Binder design against a YokE-like PH domain-containing protein from Frankiaceae

Target sequence: MGAGLFVENPVSVTCFLRGAADAVPPRWSFGVLILDGRTLTWRSFYYCSRNRVTRLPSRLDVEQVREVRGAEKFKIKADLFRIVVCQSTSGRLELGLPALDVPLVRRAIQRDQGESFPVSG

Starting binder sequence: EIQIVKVIKGFDKKKPDDYLKIVADIREDKKTVLAAIVDKNGDPIDYDMIKPGEKEVVLYYDGDKYGHPGINFKITVTYDADKNKVTVDIERLN

In silico complex, binder last:
Amino acid sequence: MGAGLFVENPVSVTCFLRGAADAVPPRWSFGVLILDGRTLTWRSFYYCSRNRVTRLPSRLDVEQVREVRGAEKFKIKADLFRIVVCQSTSGRLELGLPALDVPLVRRAIQRDQGESFPVSG
Amino acid sequence: EIQIVKVIKGFDKKKPDDYLKIVADIREDKKTVLAAIVDKNGDPIDYDMIKPGEKEVVLYYDGDKYGHPGINFKITVTYDADKNKVTVDIERLN
């Protein structure tokens, strides 16, 4: 009872990333978000850039989940993706995620941060 | 799980170092696959999702948009959920 497997196998999801937080790309970049317990890291799809792993801030507050809009639609398909807007102590960042992955990523972000209500679904 | 399924090289003699990758991201449900054409810089050219109950998606490369005039591909990415296997068919269009 209470088989405390506190470490899960990492889960990866396709993710566009941008923001003002440290090490986060300032323009929408295409890559992979890796969920490893409470640690979130992001890696670009560049082969030659494989040492460009971005560790996201450990404390993220989901501010909203919104549609893809405006010029974003040139790169991010609005019918497949939603934008999760996060605040952190080092700045704002945004995650462009497949809509079906939003609940998974929100749970990983907000596990210890109190109540959170699913917005999309 | 993300994998490179195919690399397309040498398709434009004027730009011999350019290549495309066909990438598949098989989701945790083992029924949903995000398939993408990615250039050498890691930028997505085209992508789509194979949804539960579907077997494939079709992606297009429009070379006129990406500095390869007259070079166009129709790329069919197929997922066999029973075997957890992605295959790629590449057709050059003109």

All structures and changes in binding described here are predicted by computation, and none has been measured.

1. Problem: What does the replacement R27D, on the binder's second strand, do to binding? Solution: Predicted binding is reduced. R27 lies against target V13 and forms a salt bridge with target D101, whereas the variant has no reliable binding pose. Aspartate probably reaches V13 poorly and is repelled by D101. The starting design remains the parent sequence.

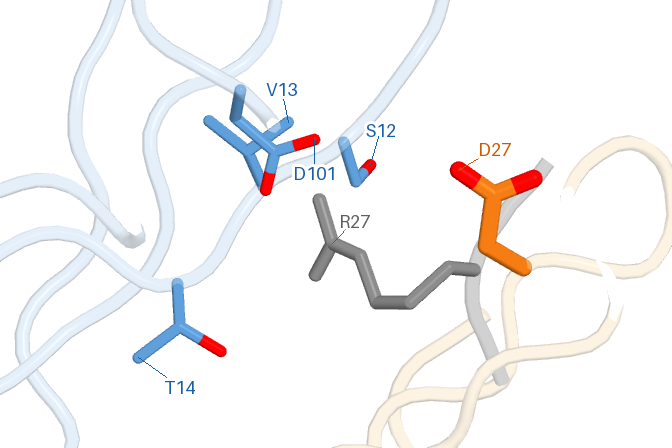
R27D near target S12, V13, T14 and D101, with the old side chain gray, the new one orange and target residues blue. Each close-up shows one of several predicted models, with close polar atoms joined by dashes; the text follows the consensus of the predictions, so the two can differ.

2. Problem: How does T32A, on the binder's third strand, compare with the parent sequence? Solution: Predicted binding is essentially unchanged. T32 only grazes target L100, and alanine makes no lasting contact, so little seems to depend on this side chain. Binder N41 and M49 pick up contacts with target Y46 and L100, respectively, without evident benefit. T32A is not kept.

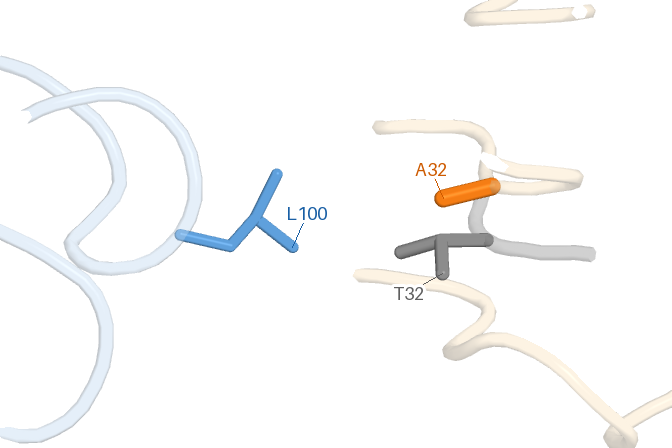
T32A beside target L100.

3. Problem: What follows from pairing R27N with M49L, on the binder's fourth strand? Solution: The variant is expected to be a weaker binder. N27 loses arginine's contact with target V13 and its salt bridge to D101, which it now just brushes. L49 rests on target L80, whereas methionine rested on P98. A short, neutral side chain at 27 is a plausible cause, but the two effects cannot be separated, and both replacements are dropped.

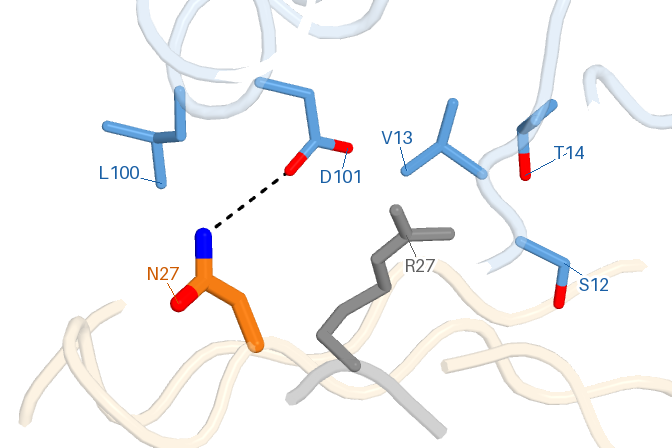
R27N with target S12, V13, T14, L100 and D101.

4. Problem: What happens with D25E, on the binder's second strand? Solution: Predicted affinity decreases sharply. D25 hydrogen bonds to both the backbone and the side chain of target T14; with glutamate, the complex cannot be modelled with confidence. The charge is the same, so the extra methylene group probably carries the carboxylate beyond the position these bonds require. D25 stays.

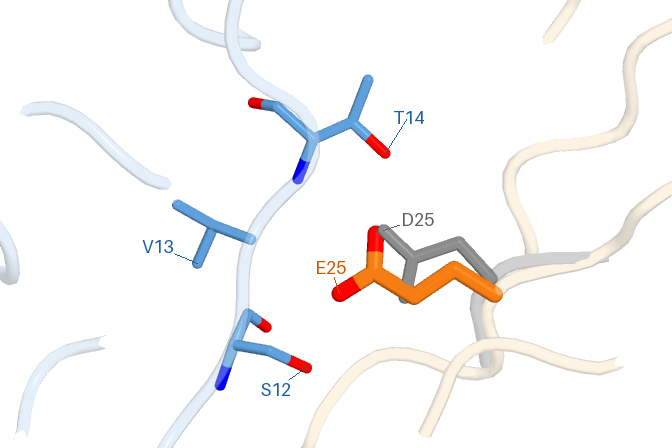
D25E near target S12, V13 and T14, with the variant laid onto the earlier design's pose.

5. Problem: How does the binder fare with D46E and Y47F together on its fourth strand? Solution: Computed binding goes down steeply, and no dependable pose remains. In the parent sequence, D46 forms a salt bridge with target K77. Binder Y47 nestles among target F16, K77, L80 and F81, hydrogen bonds to the backbone of K75 and K77, and makes a further bond to K77 through its own backbone. Phenylalanine lacks the hydroxyl that side-chain hydrogen bonding needs, and glutamate may misalign the salt bridge. Either could be responsible, and neither is kept.

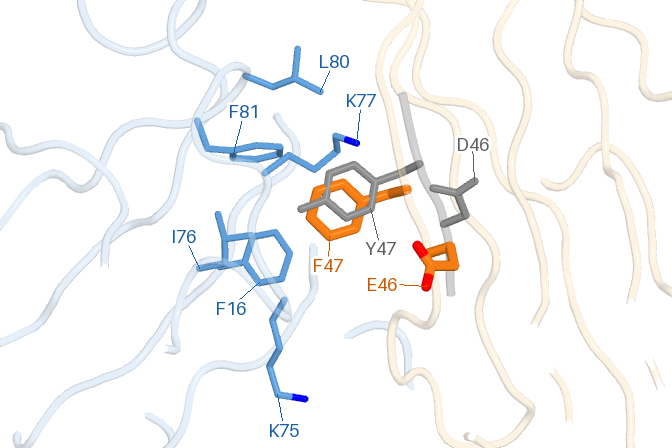
Y47F and D46E with target F16, K75, I76, K77, L80 and F81.

6. Problem: What is the effect of P44V, in the loop before the binder's fourth strand? Solution: Predicted affinity is lower. Proline sits against target F16 and F30, while valine reaches only F30. Binder V38 gains a contact with target F45, but D25 loses its bond to the target T14 backbone. Proline's compact ring probably both fits the aromatic pair and steadies the loop, and it is retained.

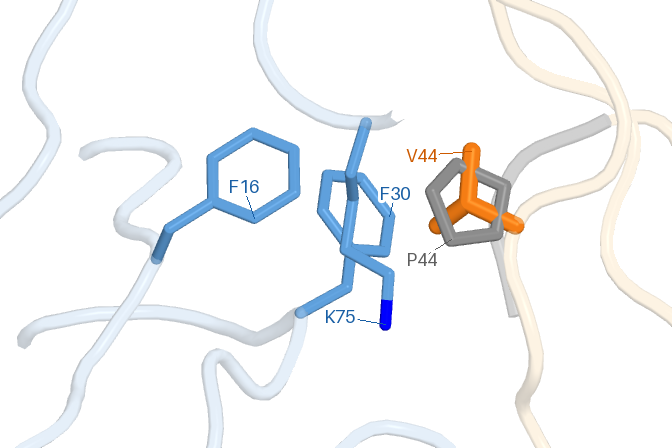
P44V near target F16, F30 and K75.

7. Problem: How does A36Q, on the binder's third strand, affect binding? Solution: The variant is expected to be a much weaker binder. Alanine lies against target F30, and with glutamine no convincing pose is found. The likely explanation is that a long polar side chain has no room where the strand meets this ring. The replacement is discarded.

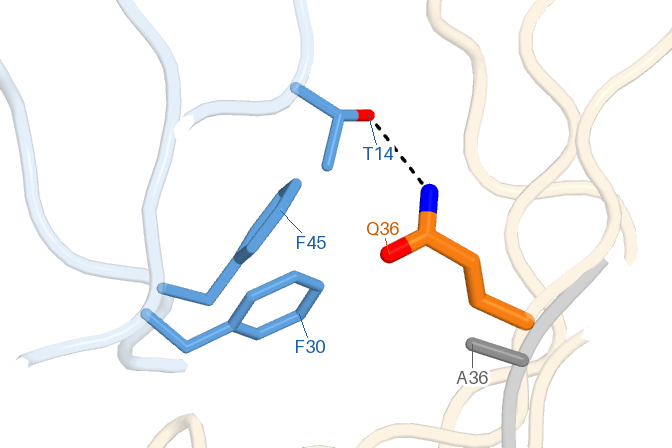
A36Q with target T14, F30 and F45.

8. Problem: What if P44V is combined with D48Q, on the binder's fourth strand? Solution: Predicted binding is greatly reduced, and the pose becomes uncertain. In the parent sequence, P44 contacts target F16 and F30, while D48 only skims target L80. P44V alone costs less, which suggests that D48Q adds to the loss in this combination, although so faint a contact does not explain why. Neither replacement is kept.

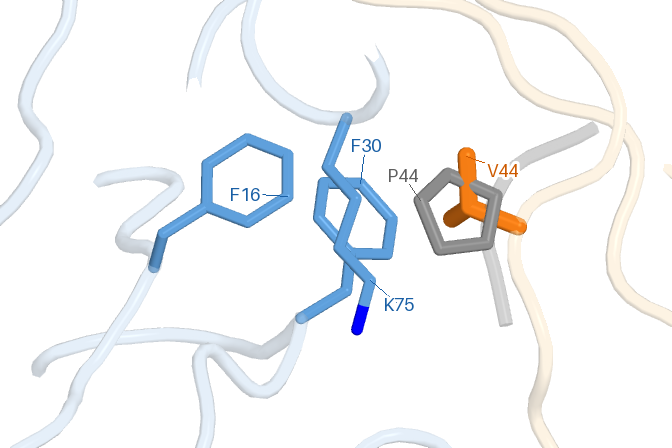
P44V with target F16, F30 and K75.

9. Problem: What does I2V, on the binder's first strand, do? Solution: Predicted affinity increases. Valine keeps isoleucine's contacts with target V32 and F45, adds S12 and V13, and hydrogen bonds to S12 through its backbone. The smaller side chain may let the binder's strand settle closer to the target's. Binder R27 also gains a contact with target L100, and V38 with F45, although D25 now sits near the like charge of target D101. This variant becomes the parent sequence.

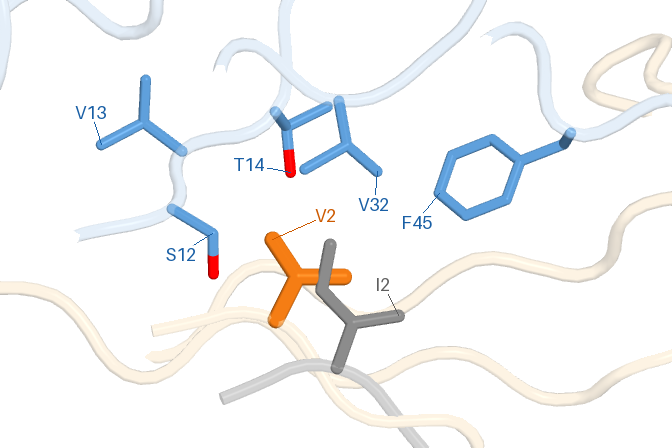
I2V with target S12, V13, T14, V32 and F45.

10. Problem: What results from N41W, in a binder loop, together with Y47D? Solution: Computed binding goes down by a wide margin, leaving no trustworthy pose. N41 has only a glancing contact with target Y46, whereas binder Y47 fills the pocket formed by target F16, K77, L80 and F81. Exchanging that ring for a short, charged group is the likelier cause, though the bulky tryptophan may contribute. Both are dropped.

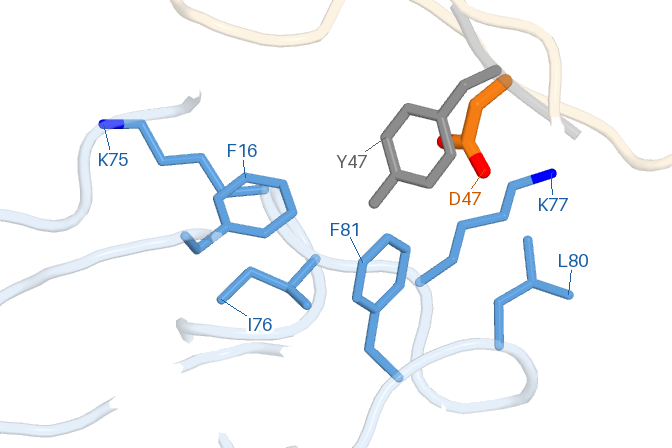
Y47D with target F16, K75, I76, K77, L80 and F81.

11. Problem: How does the variant with K21R, on the binder's second strand, and E28A, in the following loop, compare? Solution: Predicted affinity is about the same. Lysine only brushes target F45 and Y47, while arginine lies against F45 and hydrogen bonds to its backbone. A28 gives up glutamate's faint contacts with target V11 and L104. Binder V2 also loses target F45, and R27 loses L100, so gains and losses may cancel. The parent sequence stands.

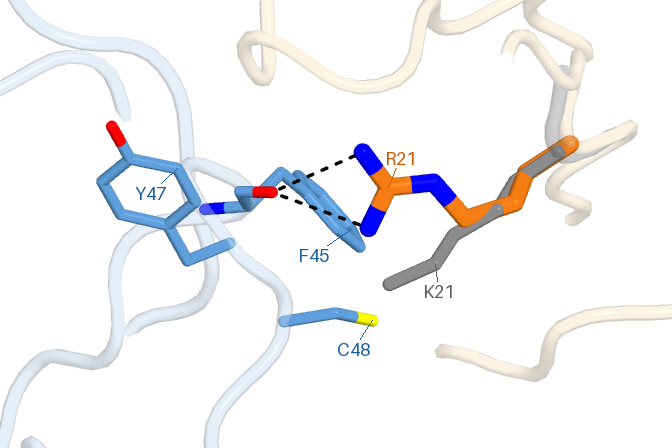
K21R near target F45, Y47 and C48.

12. Problem: What happens when V23E, on the binder's second strand, accompanies E28D? Solution: Predicted affinity is far lower. E23 still touches target F45, as valine did, but places a charge against a nonpolar ring, where it probably pays for shedding water. D28 loses the marginal contacts with target V11 and L104. Since the preceding variant loses those without net harm, V23E is the main suspect, although it is not tested alone. Neither is kept.

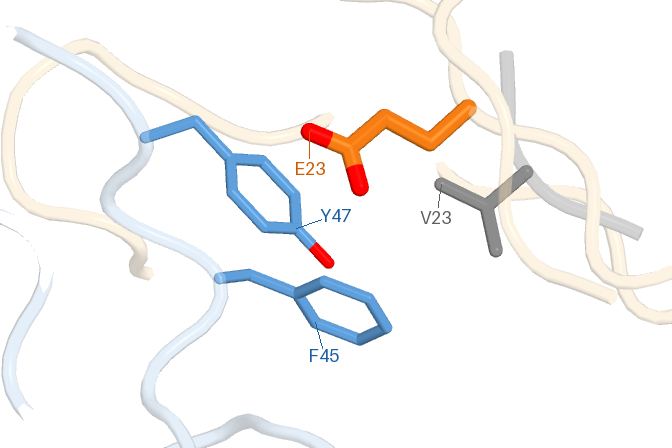
V23E near target F45 and Y47.

13. Problem: What does K21R do when paired with K40R, in a binder loop? Solution: Computed binding shows no real change. R21 again contacts target F45 and bonds to its backbone, and binder V2 again loses F45, suggesting that one contact is traded for another. R40 grazes target F45 and Y46, little more than lysine's light touch on Y46. Both lysines stay.

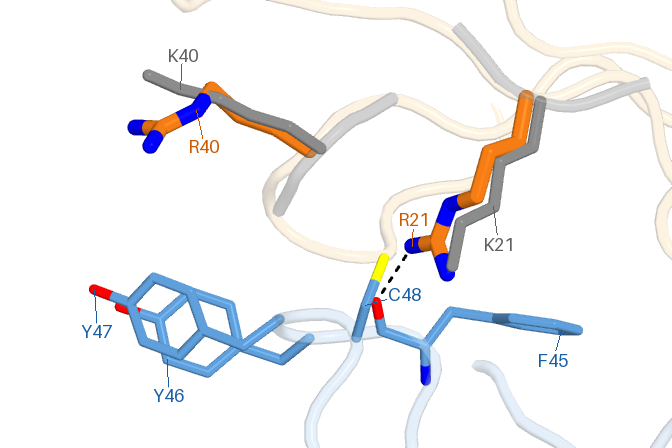
K21R and K40R with target F45, Y46, Y47 and C48.

14. Problem: How does the binder respond to the loop replacement P44Y? Solution: Predicted affinity decreases greatly. Proline's fit against target F16 and F30 gives way to a complex with no well-defined pose. Tyrosine could in principle stack on these rings, but is probably too large and, like valine, lacks proline's backbone constraint. P44 is retained.

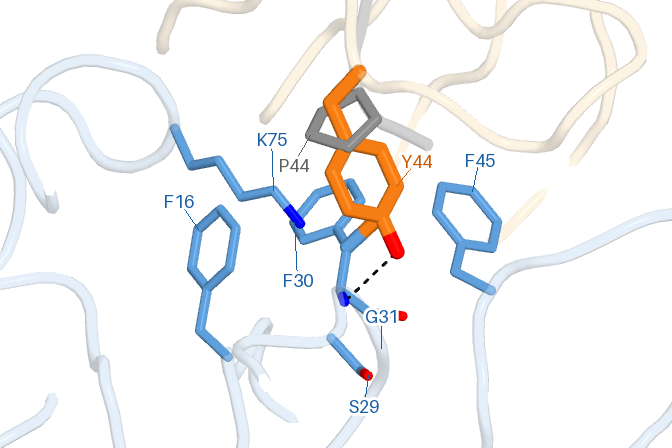
P44Y with target F16, S29, F30, G31, F45 and K75.

15. Problem: What comes of G10Y, in a binder loop, together with A36S on the third strand? Solution: The variant is expected to be a stronger binder. Serine lies against target F30 as alanine did, and is apparently small enough to fit where glutamine is not. Position 10 has no persistent target contact before or after. Binder V2 loses target V13, while D25 is no longer close to target D101. Less repulsion may help, but the contacts do not clearly explain the gain or assign it to one replacement. Both enter the parent sequence.

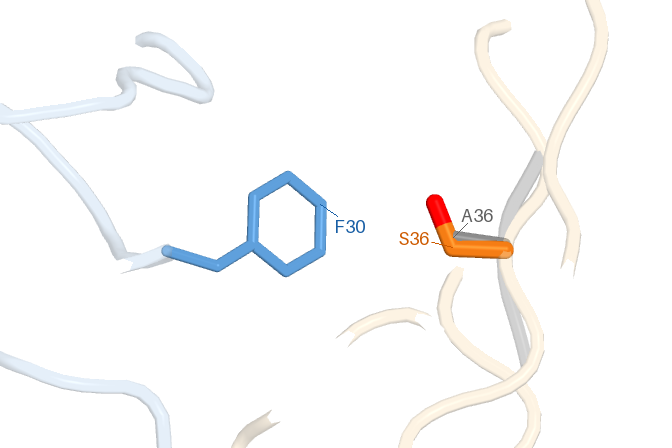
A36S beside target F30.

16. Problem: What is the effect of L34F, on the binder's third strand? Solution: Predicted binding is severely reduced. Leucine fits against target T14 and F81, whereas phenylalanine loses F81 and only skims T14 and P98. Binder R27 also loses target L100. Both side chains are hydrophobic, so shape is the probable cause, with the rigid ring unable to occupy leucine's space. L34 stays.

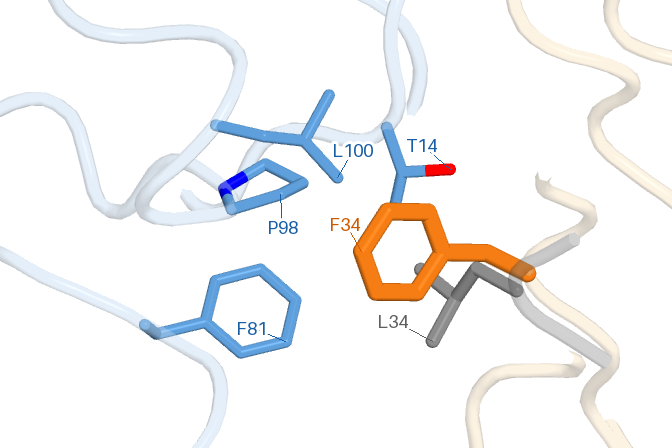
L34F with target T14, F81, P98 and L100.

17. Problem: How does the variant with P16K, in a binder loop, and R27Y fare? Solution: Computed binding goes up. Y27 gives up arginine's salt bridge and its contact with target V13, but lies against target L100 and D101 and hydrogen bonds to D101. Binder E1 gains a backbone-to-backbone bond with target S12, and V2 regains V13, although D25 is again near D101. Position 16 makes no stable target contact with either residue. Tyrosine's nonpolar ring and hydroxyl plausibly suit this helical patch, but a contribution from P16K cannot be excluded. Both are carried forward.

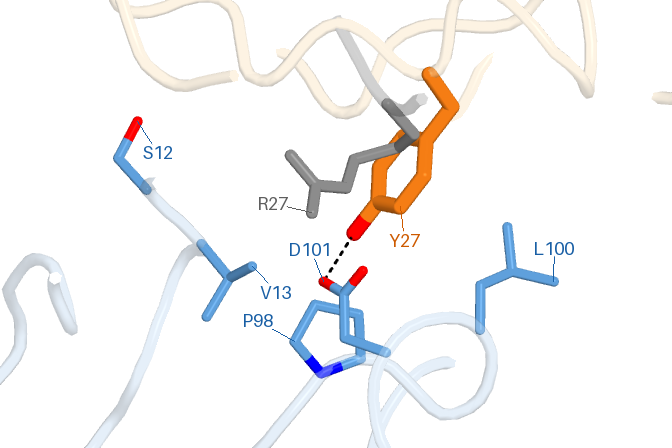
R27Y with target S12, V13, P98, L100 and D101.

The best design overall carries I2V, G10Y, P16K, R27Y and A36S. Its predicted affinity is far higher than that of the starting design, and its interface is modelled with confidence.

Final binder sequence: EVQIVKVIKYFDKKKKDDYLKIVADIYEDKKTVLASIVDKNGDPIDYDMIKPGEKEVVLYYDGDKYGHPGINFKITVTYDADKNKVTVDIERLN

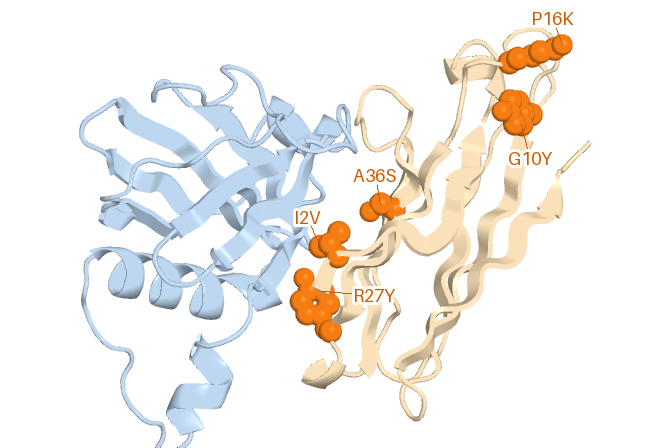
The final complex, with the target pale blue, the binder pale orange and side chains that differ from the start shown as orange spheres.

Against this target, the predictions favor close-fitting side chains on its hydrophobic surface: valine at binder position 2 beside target V13 and V32, valine at 23 on F45, leucine at 34 on T14 and F81, alanine or serine at 36 on F30, and proline at 44 on F16 and F30. They also favor well-placed hydrogen bonds, from the backbone of binder residues 1 and 2 to target S12, from D25 to target T14, and from binder Y47, in its pocket, to the backbone of target K75 and K77. Position 27 appears to need a side chain long enough to cover nonpolar surface and donate a hydrogen bond to target D101, such as tyrosine or arginine.

The predictions argue against extra bulk at 34, 36 and 44, a longer acid at 25, a short acid at 27 and giving up proline at 44. On the evidence of paired replacements only, they also disfavor asparagine at 27, a negative charge at 23, glutamine at 48 and the loss of tyrosine at 47.